Interviewer: The binder, a nanobody, covers a mostly helical surface of the target, the DUF465 domain-containing protein from a Deltaproteobacteria bacterium. That surface mixes acidic and basic side chains with a few leucines. These are the two starting chains, each numbered sequentially from its first residue.
Target: MIQNSEETNIKSQIEQLEEEHRLLDEKIRLLQTSKYLTQEQQDEIKRLKLEKLQKKQRLYKLKGLLGDKE
Starting binder: QVQLQESGGGLVQPGGSLRLSCAASGSTSSIDAMGWYRQAPGKQREQVATISRSGTTIYADSVKGRFTISRDNAKNTVYLQMNSLKPEDTAVYYCNAIIRGPSGSLRQSWGQGTQVTVSS

A model of the two together, with the target as the first chain:
């Protein structure tokens, strides 16, 4: 029962991070549709890509917890 | 074609609260996410908060714990509850919608902006 509660919390965090990652991807794609990017827009893309990578790294760790637990 | 109309801006003292509203009209079924950006004089526009169709939220670090984005039952209006306001929150606040087309293409729509001024 307590193990199921912890597993449910991890799955919920995974779902949230996946959706956050998807939203960041959409924001990046919207910026990249411009033919000419200002320096500010280029910097924003770099920042969003870093945040997206950080969420992917956390997803990897959380998914590993589910696979390592039985 | 999505139109966005902000309301609720104004003048407030530090520590005060405001609630912004953004009503969407037109082809609202294609909206994938809605949110708020802000731009202070001399600064670049920055993200404040976004809420997806599924209800997932993203906040800028500077507003976490003070601002809350929410969506009404009809999913055509989003709100930004701004508590514990500080002078650095002074900006024009713009509503934004991310619109997904049938082929997966993305577009944005922007409101006209509403002024929020936090001044002692």
């Amino acid at each position: 029962m307590i193990q199921n509660s912890e597993e449910t919390n991890i799955k919920s965090q995974i779902e949230q991070l996946e959706e956050e990652h998807r939203l960041l991807d959409e924001k990046i794609r919207l910026l990249q549709t411009s033919k000419y990017l200002t320096q500010e827009q280029q910097d924003e893309i770099k920042r969003l890509k870093l945040e997206k990578l950080q969420k992917k790294q956390r997803l990897y760790k959380l998914k590993g917890l589910l696979g390592d637990k039985e | 074609q999505v139109q966005l109309q902000e309301s609720g801006g104004g003048l407030v003292q530090p520590g005060g609260s405001l609630r912004l509203s953004c009503a969407a009209s037109g082809s609202t079924s294609s909206i994938d996410a809605m949110g708020w950006y802000r731009q202070a004089p001399g600064k670049q526009r920055e993200q404040v908060a976004t809420i997806s169709r599924s209800g997932t939220t993203i906040y800028a670090d500077s507003v976490k714990g003070r601002f809350t984005i929410s969506r009404d039952n009809a999913k055509n209006t989003v709100y930004l509850q701004m508590n514990s306001l500080k002078p650095e929150d002074t900006a024009v606040y713009y509503c934004n919608a991310i619109i997904r087309g049938p082929s997966g293409s993305l577009r944005q729509s922007w409101g006209q902006g509403t002024q929020v001024t936090v001044s002692s």
What holds them together?

Designer: All of this is computed: the structures and the verdicts on binding are model predictions, not measurements, and they may be mistaken. In the model, the target offers E15, E19, E20 and E26 as acids, R22, K27 and R29 as bases, and L23, L24 and L30 as greasy patches. E40 sits further along, in another helical stretch.

The binder meets them mainly with its three variable loops, the CDRs. In CDR1, D32 forms a salt bridge with R22, though it also lies near the like-charged E26. In CDR2, T50 hydrogen-bonds to K27, S52 and S54 hydrogen-bond to E19, T56 rests against E19 and E20, and I58 touches E20 and L23. In CDR3, R100 pairs with E26 despite having R22 and R29 nearby, L106 covers E26, R29 and L30, and I98 and Q108 both touch L30. From the framework, Y37 and Q47 hydrogen-bond to K27, and Q44 lies against E40.

Interviewer: That starting design is the first parent. Trial 1 makes one replacement in CDR1, D32N. The side chain stays about the same size but loses its charge. What happens?

Designer: It is predicted to be severely damaging, and the parent stays. D32 has a salt bridge with the target's R22. With N32 the model no longer settles on a trustworthy arrangement, so no new contacts can be read. The likely reason is the missing negative charge, since a neutral asparagine cannot form a salt bridge with R22.

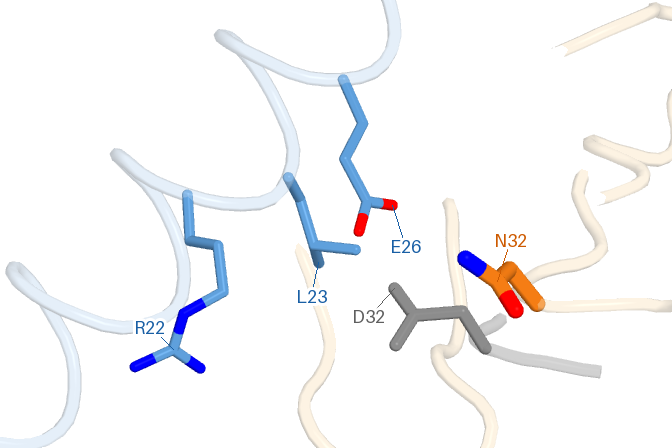
D32N in close-up, with the old side chain gray, the new one orange and target residues R22, L23 and E26 blue. Throughout, dashed lines are the polar contacts of just the one model drawn; the discussion ignores those that don't recur across predictions.

Interviewer: Trial 2 combines three replacements: D32R in CDR1, with I98W and L106V in CDR3. One reverses a charge, one brings in a large aromatic ring, and one trims a greasy side chain.

Designer: By the model, this version is far less likely to bind, so the parent is unchanged. Before, D32 pairs with R22, I98 touches L30, and L106 covers E26, R29 and L30. Afterwards there is no dependable placement of the binder. Arginine at 32 would put like charge near R22, which may contribute, but the trial cannot divide the blame among the three.

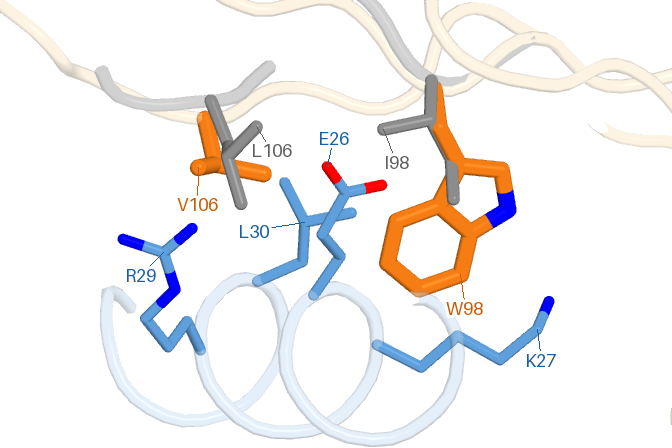
L106V and I98W, laid onto the parent's pose, near target residues E26, K27, R29 and L30.

Interviewer: Trial 3 is Q108F, near the end of CDR3. The neighbor is the target's L30, so a greasy ring might seem a natural partner.

Designer: The modelled interface deteriorates sharply, and the parent stays. Q108 rests against L30, yet the model cannot place the F108 version reliably. Greasy character alone would not predict this. Phenylalanine's bulk may be the problem, but the contacts do not prove it.

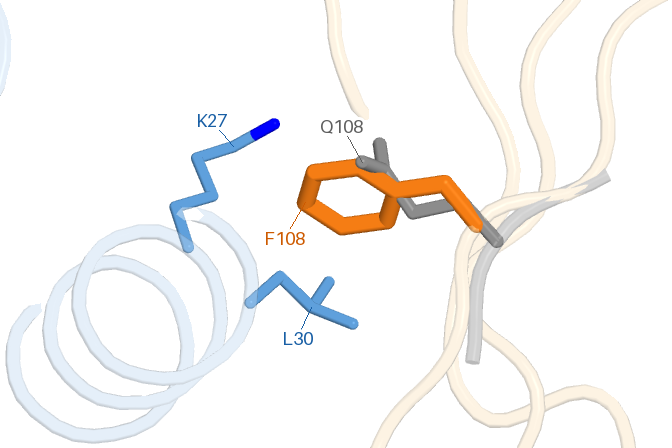
Q108F, laid onto the parent's pose, beside target residues K27 and L30.

Interviewer: In trial 4 the replacement is T50A, in CDR2. T50 faces the target's K27.

Designer: This is predicted to bind much worse, and the parent is kept. T50 both hydrogen-bonds to K27 and lies against it. With A50, the predicted complex has no reliable form. Alanine's side chain is small and has no polar group, so it probably leaves K27 without a partner here.

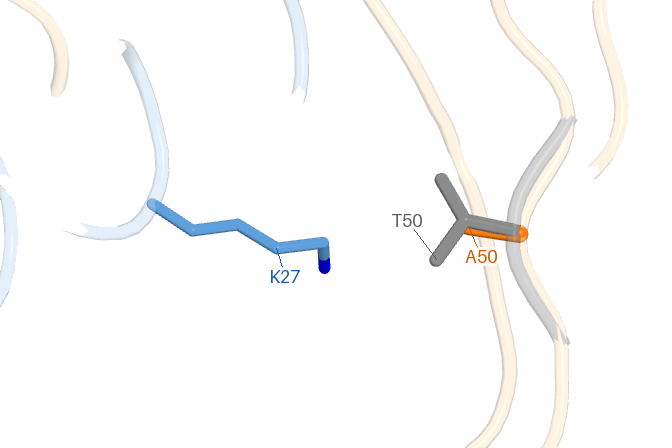
T50A, laid onto the parent's pose, with target residue K27.

Interviewer: Trial 5 pairs A33L in CDR1 with S52N in CDR2. Both side chains grow, one greasy and one polar.

Designer: Together they are predicted to be highly damaging, and neither is carried forward. A33 makes only a slight contact with L23, while S52 hydrogen-bonds to E19 and also touches L23. The model finds no convincing arrangement for the pair. Added size in this area may be hard to fit, but the trial does not show which replacement matters more.

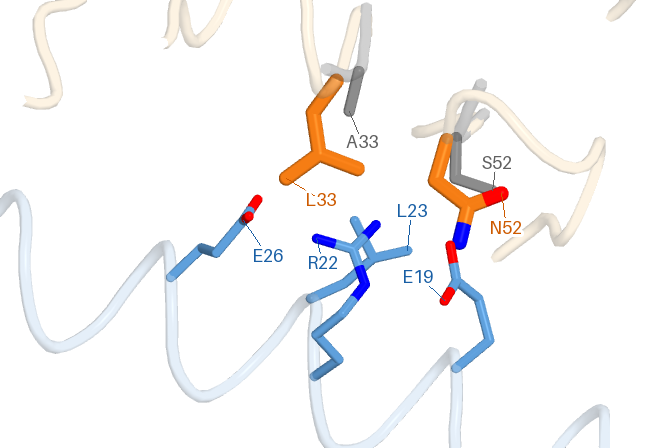
S52N and A33L, laid onto the parent's pose, near target residues E19, R22, L23 and E26.

Interviewer: Trial 6 returns to position 50 with T50D. Now the residue facing K27 carries a negative charge.

Designer: This one is predicted to be tolerated: it comes out about level with the parent, which therefore stays. The hydrogen bond from T50 to K27 gives way to a salt bridge from D50 to the same lysine. Opposite charges suit each other, so K27 probably still has a satisfactory partner, though with no visible net gain.

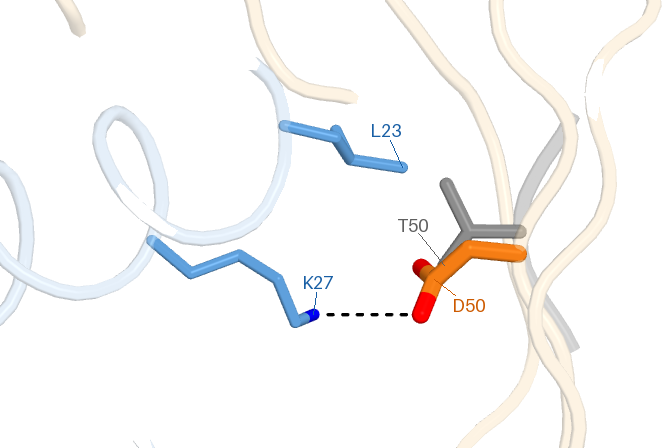
T50D in close-up, with target residues L23 and K27.

Interviewer: Trial 7 is R100Y, in CDR3. It swaps a positive charge for an aromatic ring with a polar end.

Designer: It is far less likely to bind, by the model, and the parent holds. R100 forms a salt bridge with the target's E26, even with the like charges of R22 and R29 close by. Y100 yields no dependable pose. Tyrosine is uncharged, so losing the pairing with E26 probably costs more than easing the crowd of positive charges gains.

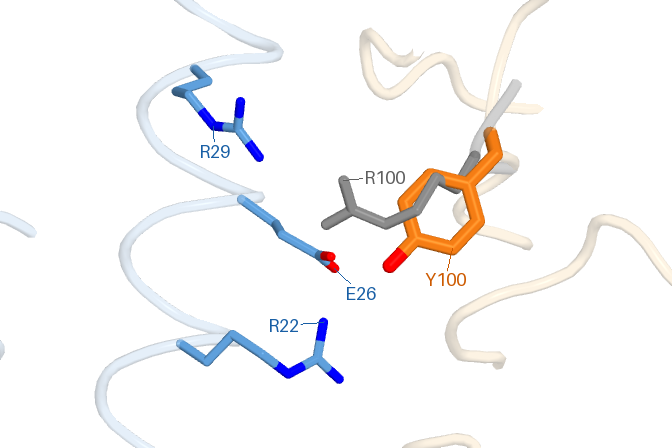
R100Y, laid onto the parent's pose, among target residues R22, E26 and R29.

Interviewer: Trial 8 keeps to that position with R100P, a small, rigid, uncharged residue.

Designer: The prediction is again much worse binding, and arginine remains in the parent. The salt bridge with E26 is what R100 supplies, and the P100 version cannot be placed with any certainty. As with tyrosine, the absent positive charge is a reasonable explanation. Proline may also alter the loop's shape, which the contacts cannot tell us.

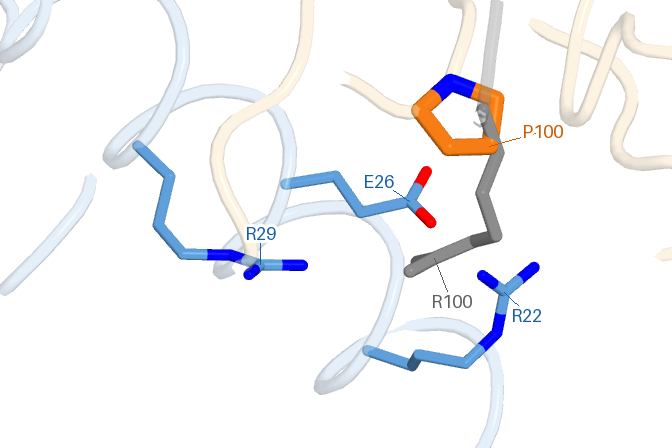
R100P, laid onto the parent's pose, among target residues R22, E26 and R29.

Interviewer: Trial 9 joins D32R in CDR1 to S52G in CDR2. One reverses a charge, and the other removes a side chain.

Designer: The pair is predicted to be very damaging, so the parent carries on. D32 has its salt bridge with R22, and S52 has its hydrogen bond to E19 and its contact with L23. Once both change, the model offers no stable picture. R32 would sit near R22 with the same charge, a plausible cause, but the effect of S52G cannot be separated.

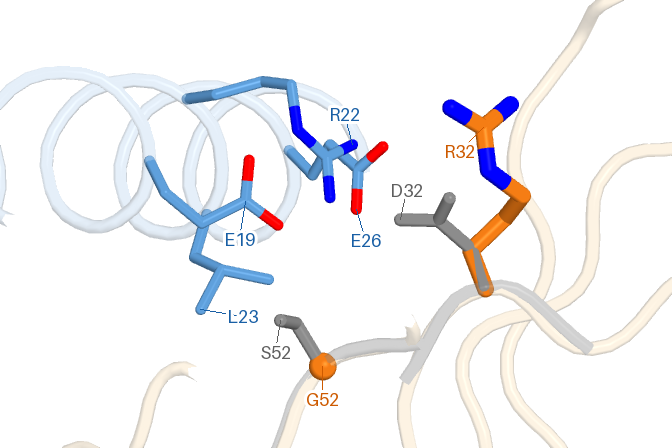
D32R and S52G, laid onto the parent's pose, near target residues E19, R22, L23 and E26.

Interviewer: Trial 10 tests D32R by itself. Arginine could dislike R22, or it could find E26.

Designer: Alone, it is still predicted to be strongly damaging, and D32 stays in the parent. The salt bridge with R22 has no trustworthy replacement in the model. Repulsion between two arginines is the likely reason, and the nearby acid E26 evidently does not make up for it in the prediction.

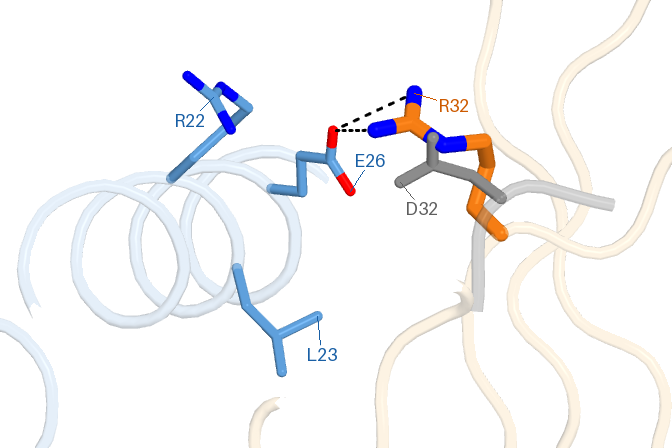
D32R in close-up, with target residues R22, L23 and E26.

Interviewer: Trial 11 makes three replacements: S54K and T56I in CDR2, and Q108N in CDR3. That adds a positive charge, a greasier side chain and a slightly shorter amide.

Designer: The set is predicted to be advantageous, and all three enter the new parent. S54's hydrogen bond to E19 becomes a packing contact from K54. T56 touches E19 and E20, whereas I56 touches Q16 and E19. N108 keeps the contact with L30. A lysine beside the acidic E19 is a favorable match of charge, but the gain belongs to the trio, not to any one member.

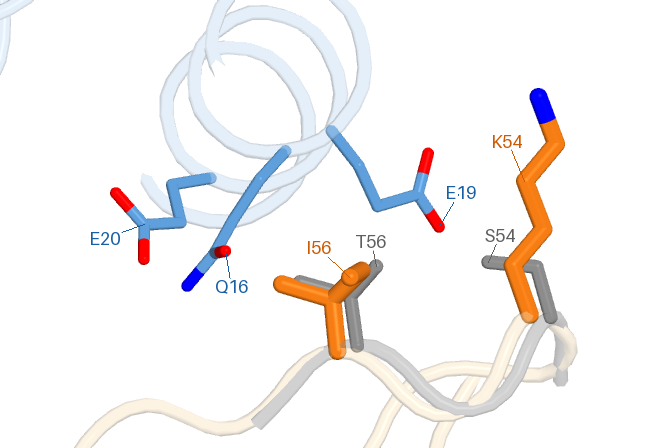
T56I and S54K in close-up, with target residues Q16, E19 and E20.

Interviewer: With K54, I56 and N108 now in the parent, trial 12 is S52D in CDR2. It puts an acid where a small polar residue meets E19.

Designer: The modelled interface gets far worse, and S52 is retained. Serine hydrogen-bonds to E19 and touches L23, but D52 leaves the model without a believable arrangement. Two negative charges facing each other probably repel. An acid may pass at position 50, opposite K27, but E19 is a different neighbor.

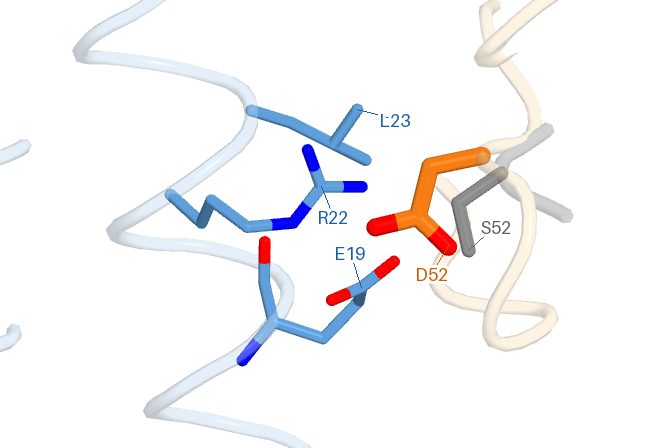
S52D, laid onto the parent's pose, with target residues E19, R22 and L23.

Interviewer: Trial 13 is Y59Q, at the edge of CDR2. An aromatic ring becomes a flexible polar chain.

Designer: It is predicted to bind better, and Q59 joins the parent. The contacts do not say why: neither Y59 nor Q59 touches the target steadily. Any benefit must be indirect or lie beyond what the contacts show.

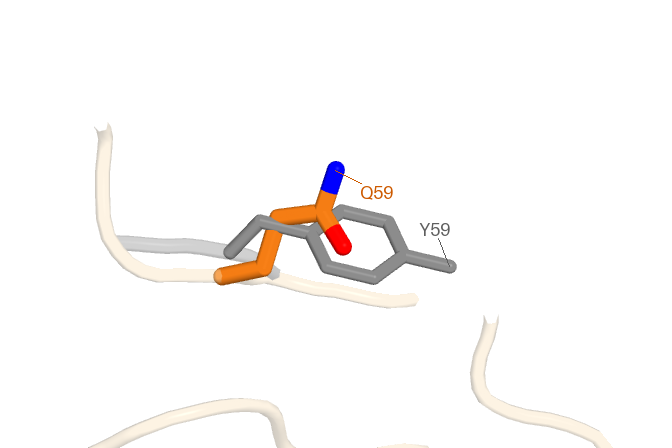
Y59Q in close-up, with no target residue near enough to be drawn.

Interviewer: Trial 14 replaces two neighbors in CDR3, L106R and R107M. A greasy residue becomes charged, and a charged one becomes greasy.

Designer: The pair is predicted to be damaging, so the parent keeps L106 and R107. L106 covers E26, R29 and L30, while R107 only brushes L30. In the new model the binder sits differently: R106 makes a slight contact with T33, and M107 has no steady one. Losing the greasy cover over L30 may matter, but the two replacements cannot be judged apart.

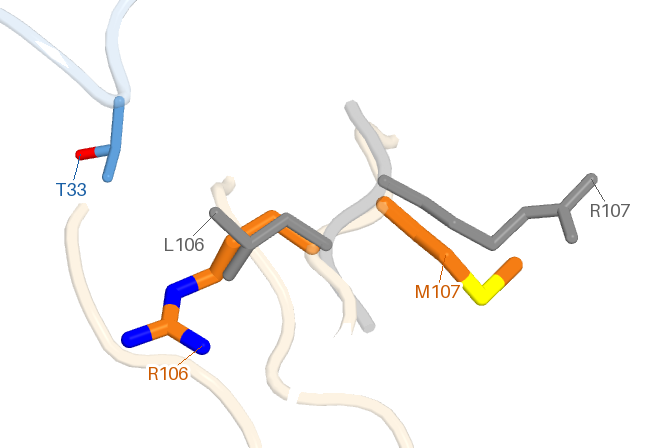
L106R and R107M, with the old binder laid onto the new pose, near target residue T33.

Interviewer: Trial 15 isolates position 106 with L106T. Threonine is smaller and more polar.

Designer: It is less likely to bind, by the model, and leucine stays in the parent. T106 gains a hydrogen bond to E26, but the packing against R29 and L30 disappears. D32 is also no longer listed close to E26, though losing a like-charge neighbor hardly explains a decline. The lost greasy contact seems the better explanation.

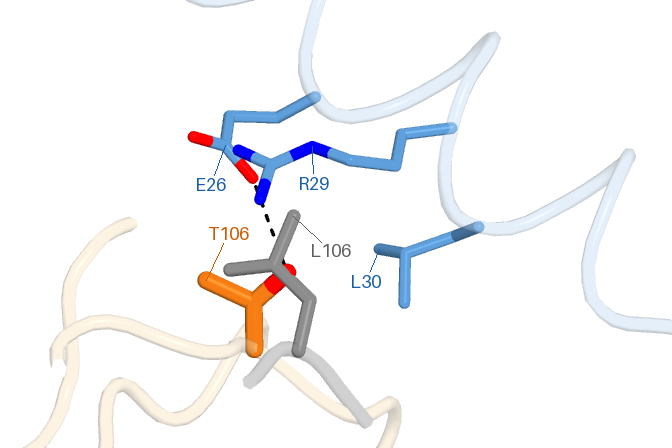
L106T in close-up, with target residues E26, R29 and L30.

Interviewer: Trial 16 has three replacements: S52I and K54L in CDR2, and G104I in CDR3. All three make the surface greasier.

Designer: Together they are predicted to be severely damaging, and none is kept. S52 hydrogen-bonds to E19, K54 lies against the same acid, and G104 has a faint contact with R29. Their replacements give no arrangement the model can stand behind. Greasy side chains offer E19 neither a hydrogen bond nor a positive charge, which may be part of the trouble, but the shares are unknown.

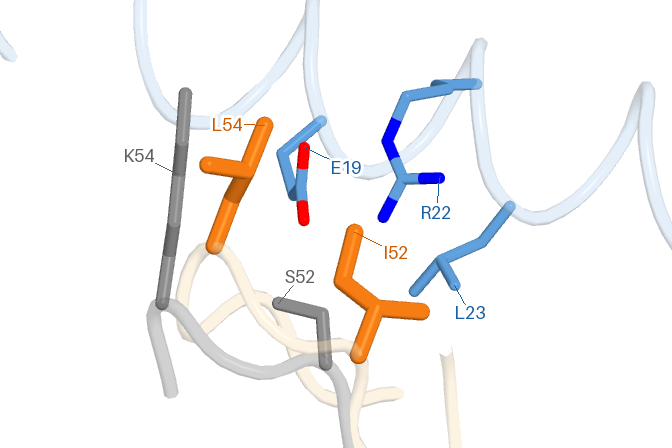
S52I and K54L, laid onto the parent's pose, with target residues E19, R22 and L23.

Interviewer: Trial 17 uses milder changes, S52T in CDR2 and L106I in CDR3. Each stays close in character to the original.

Designer: Even so, the double replacement is predicted to bind far worse, and the parent stands. S52 has its contacts with E19 and L23, and L106 has its cover over E26, R29 and L30. No reliable pose comes with T52 and I106. Both keep the general chemistry, so a difference in shape or size is the likelier cause, at one position or both.

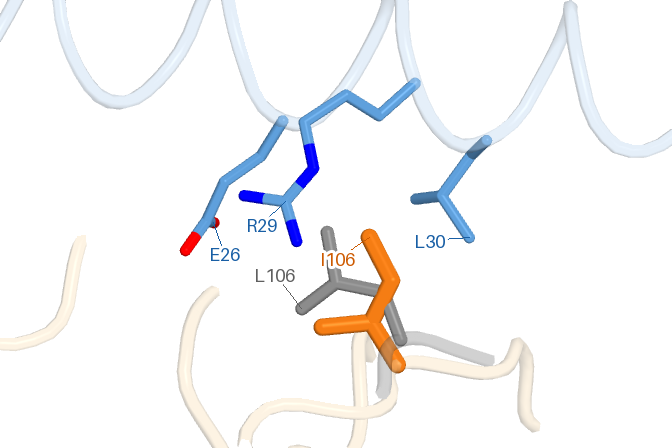
L106I, laid onto the parent's pose, with target residues E26, R29 and L30.

Interviewer: Trial 18 combines T57S in CDR2 with S103D in CDR3. One trims a methyl group, and the other adds a negative charge.

Designer: The pair is predicted to be advantageous, and both enter the parent. The contacts offer no explanation. Residue 57 has the same faint contact with E20 before and after, and residue 103 has no steady contact either way. The credit stays shared.

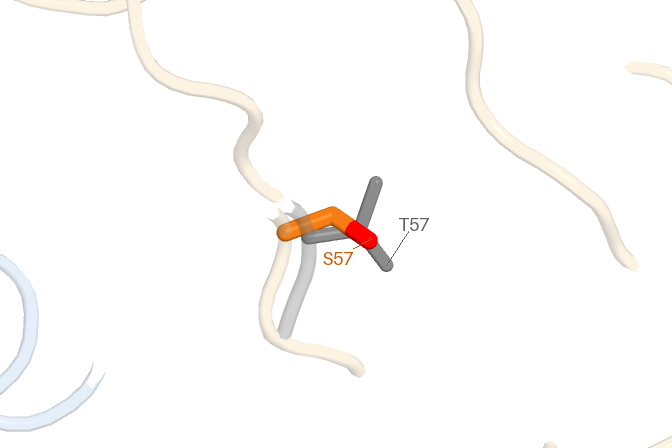
T57S in close-up, with no target residue near enough to be drawn.

Interviewer: So which design finishes as the best?

Designer: The parent that comes out of trial 18. It carries S54K, T56I, T57S, Y59Q, S103D and Q108N, and it is predicted to bind far better than the starting design.
Final binder: QVQLQESGGGLVQPGGSLRLSCAASGSTSSIDAMGWYRQAPGKQREQVATISRKGISIQADSVKGRFTISRDNAKNTVYLQMNSLKPEDTAVYYCNAIIRGPDGSLRNSWGQGTQVTVSS

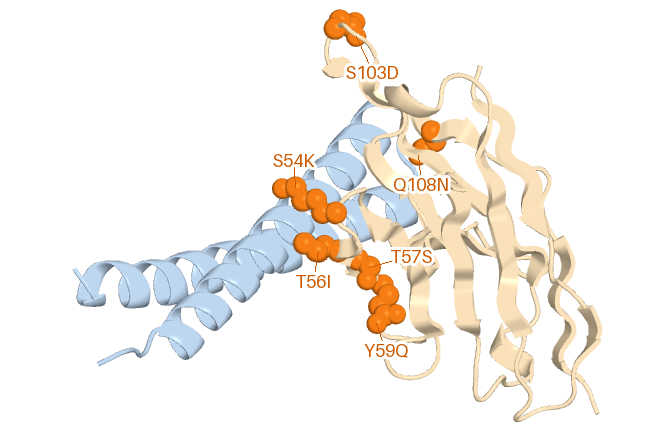
The whole final complex, with the target pale blue, the binder pale orange, and the side chains that differ from the start as orange spheres.

Interviewer: What does this target want from a binder?

Designer: The predictions favor matching charges residue by residue. Position 32 needs a negative charge for R22, since both N and R fail there alone. Position 100 needs a positive charge for E26, since Y and P both fail. Position 50 needs a partner for K27: threonine and aspartate serve about equally, while alanine does not.

Near E19, the predictions favor keeping a small serine at 52. Aspartate fails there alone, while N, G, I and T fail only in company, so their own effects are uncertain. Lysine at 54 and isoleucine at 56 belong to a successful trio, and in the final model I56 reaches E15, Q16 and E19.

Around L30, leucine at 106 looks best. Threonine is worse alone, and V, R and I appear only in losing combinations. At 108, asparagine is acceptable within the trio, whereas phenylalanine is best avoided. I98 also touches L30, but tryptophan there was never tested alone.

Finally, Q59, S57 and D103 come with predicted gains that the contacts cannot explain, so they are observations about this design rather than rules for the target.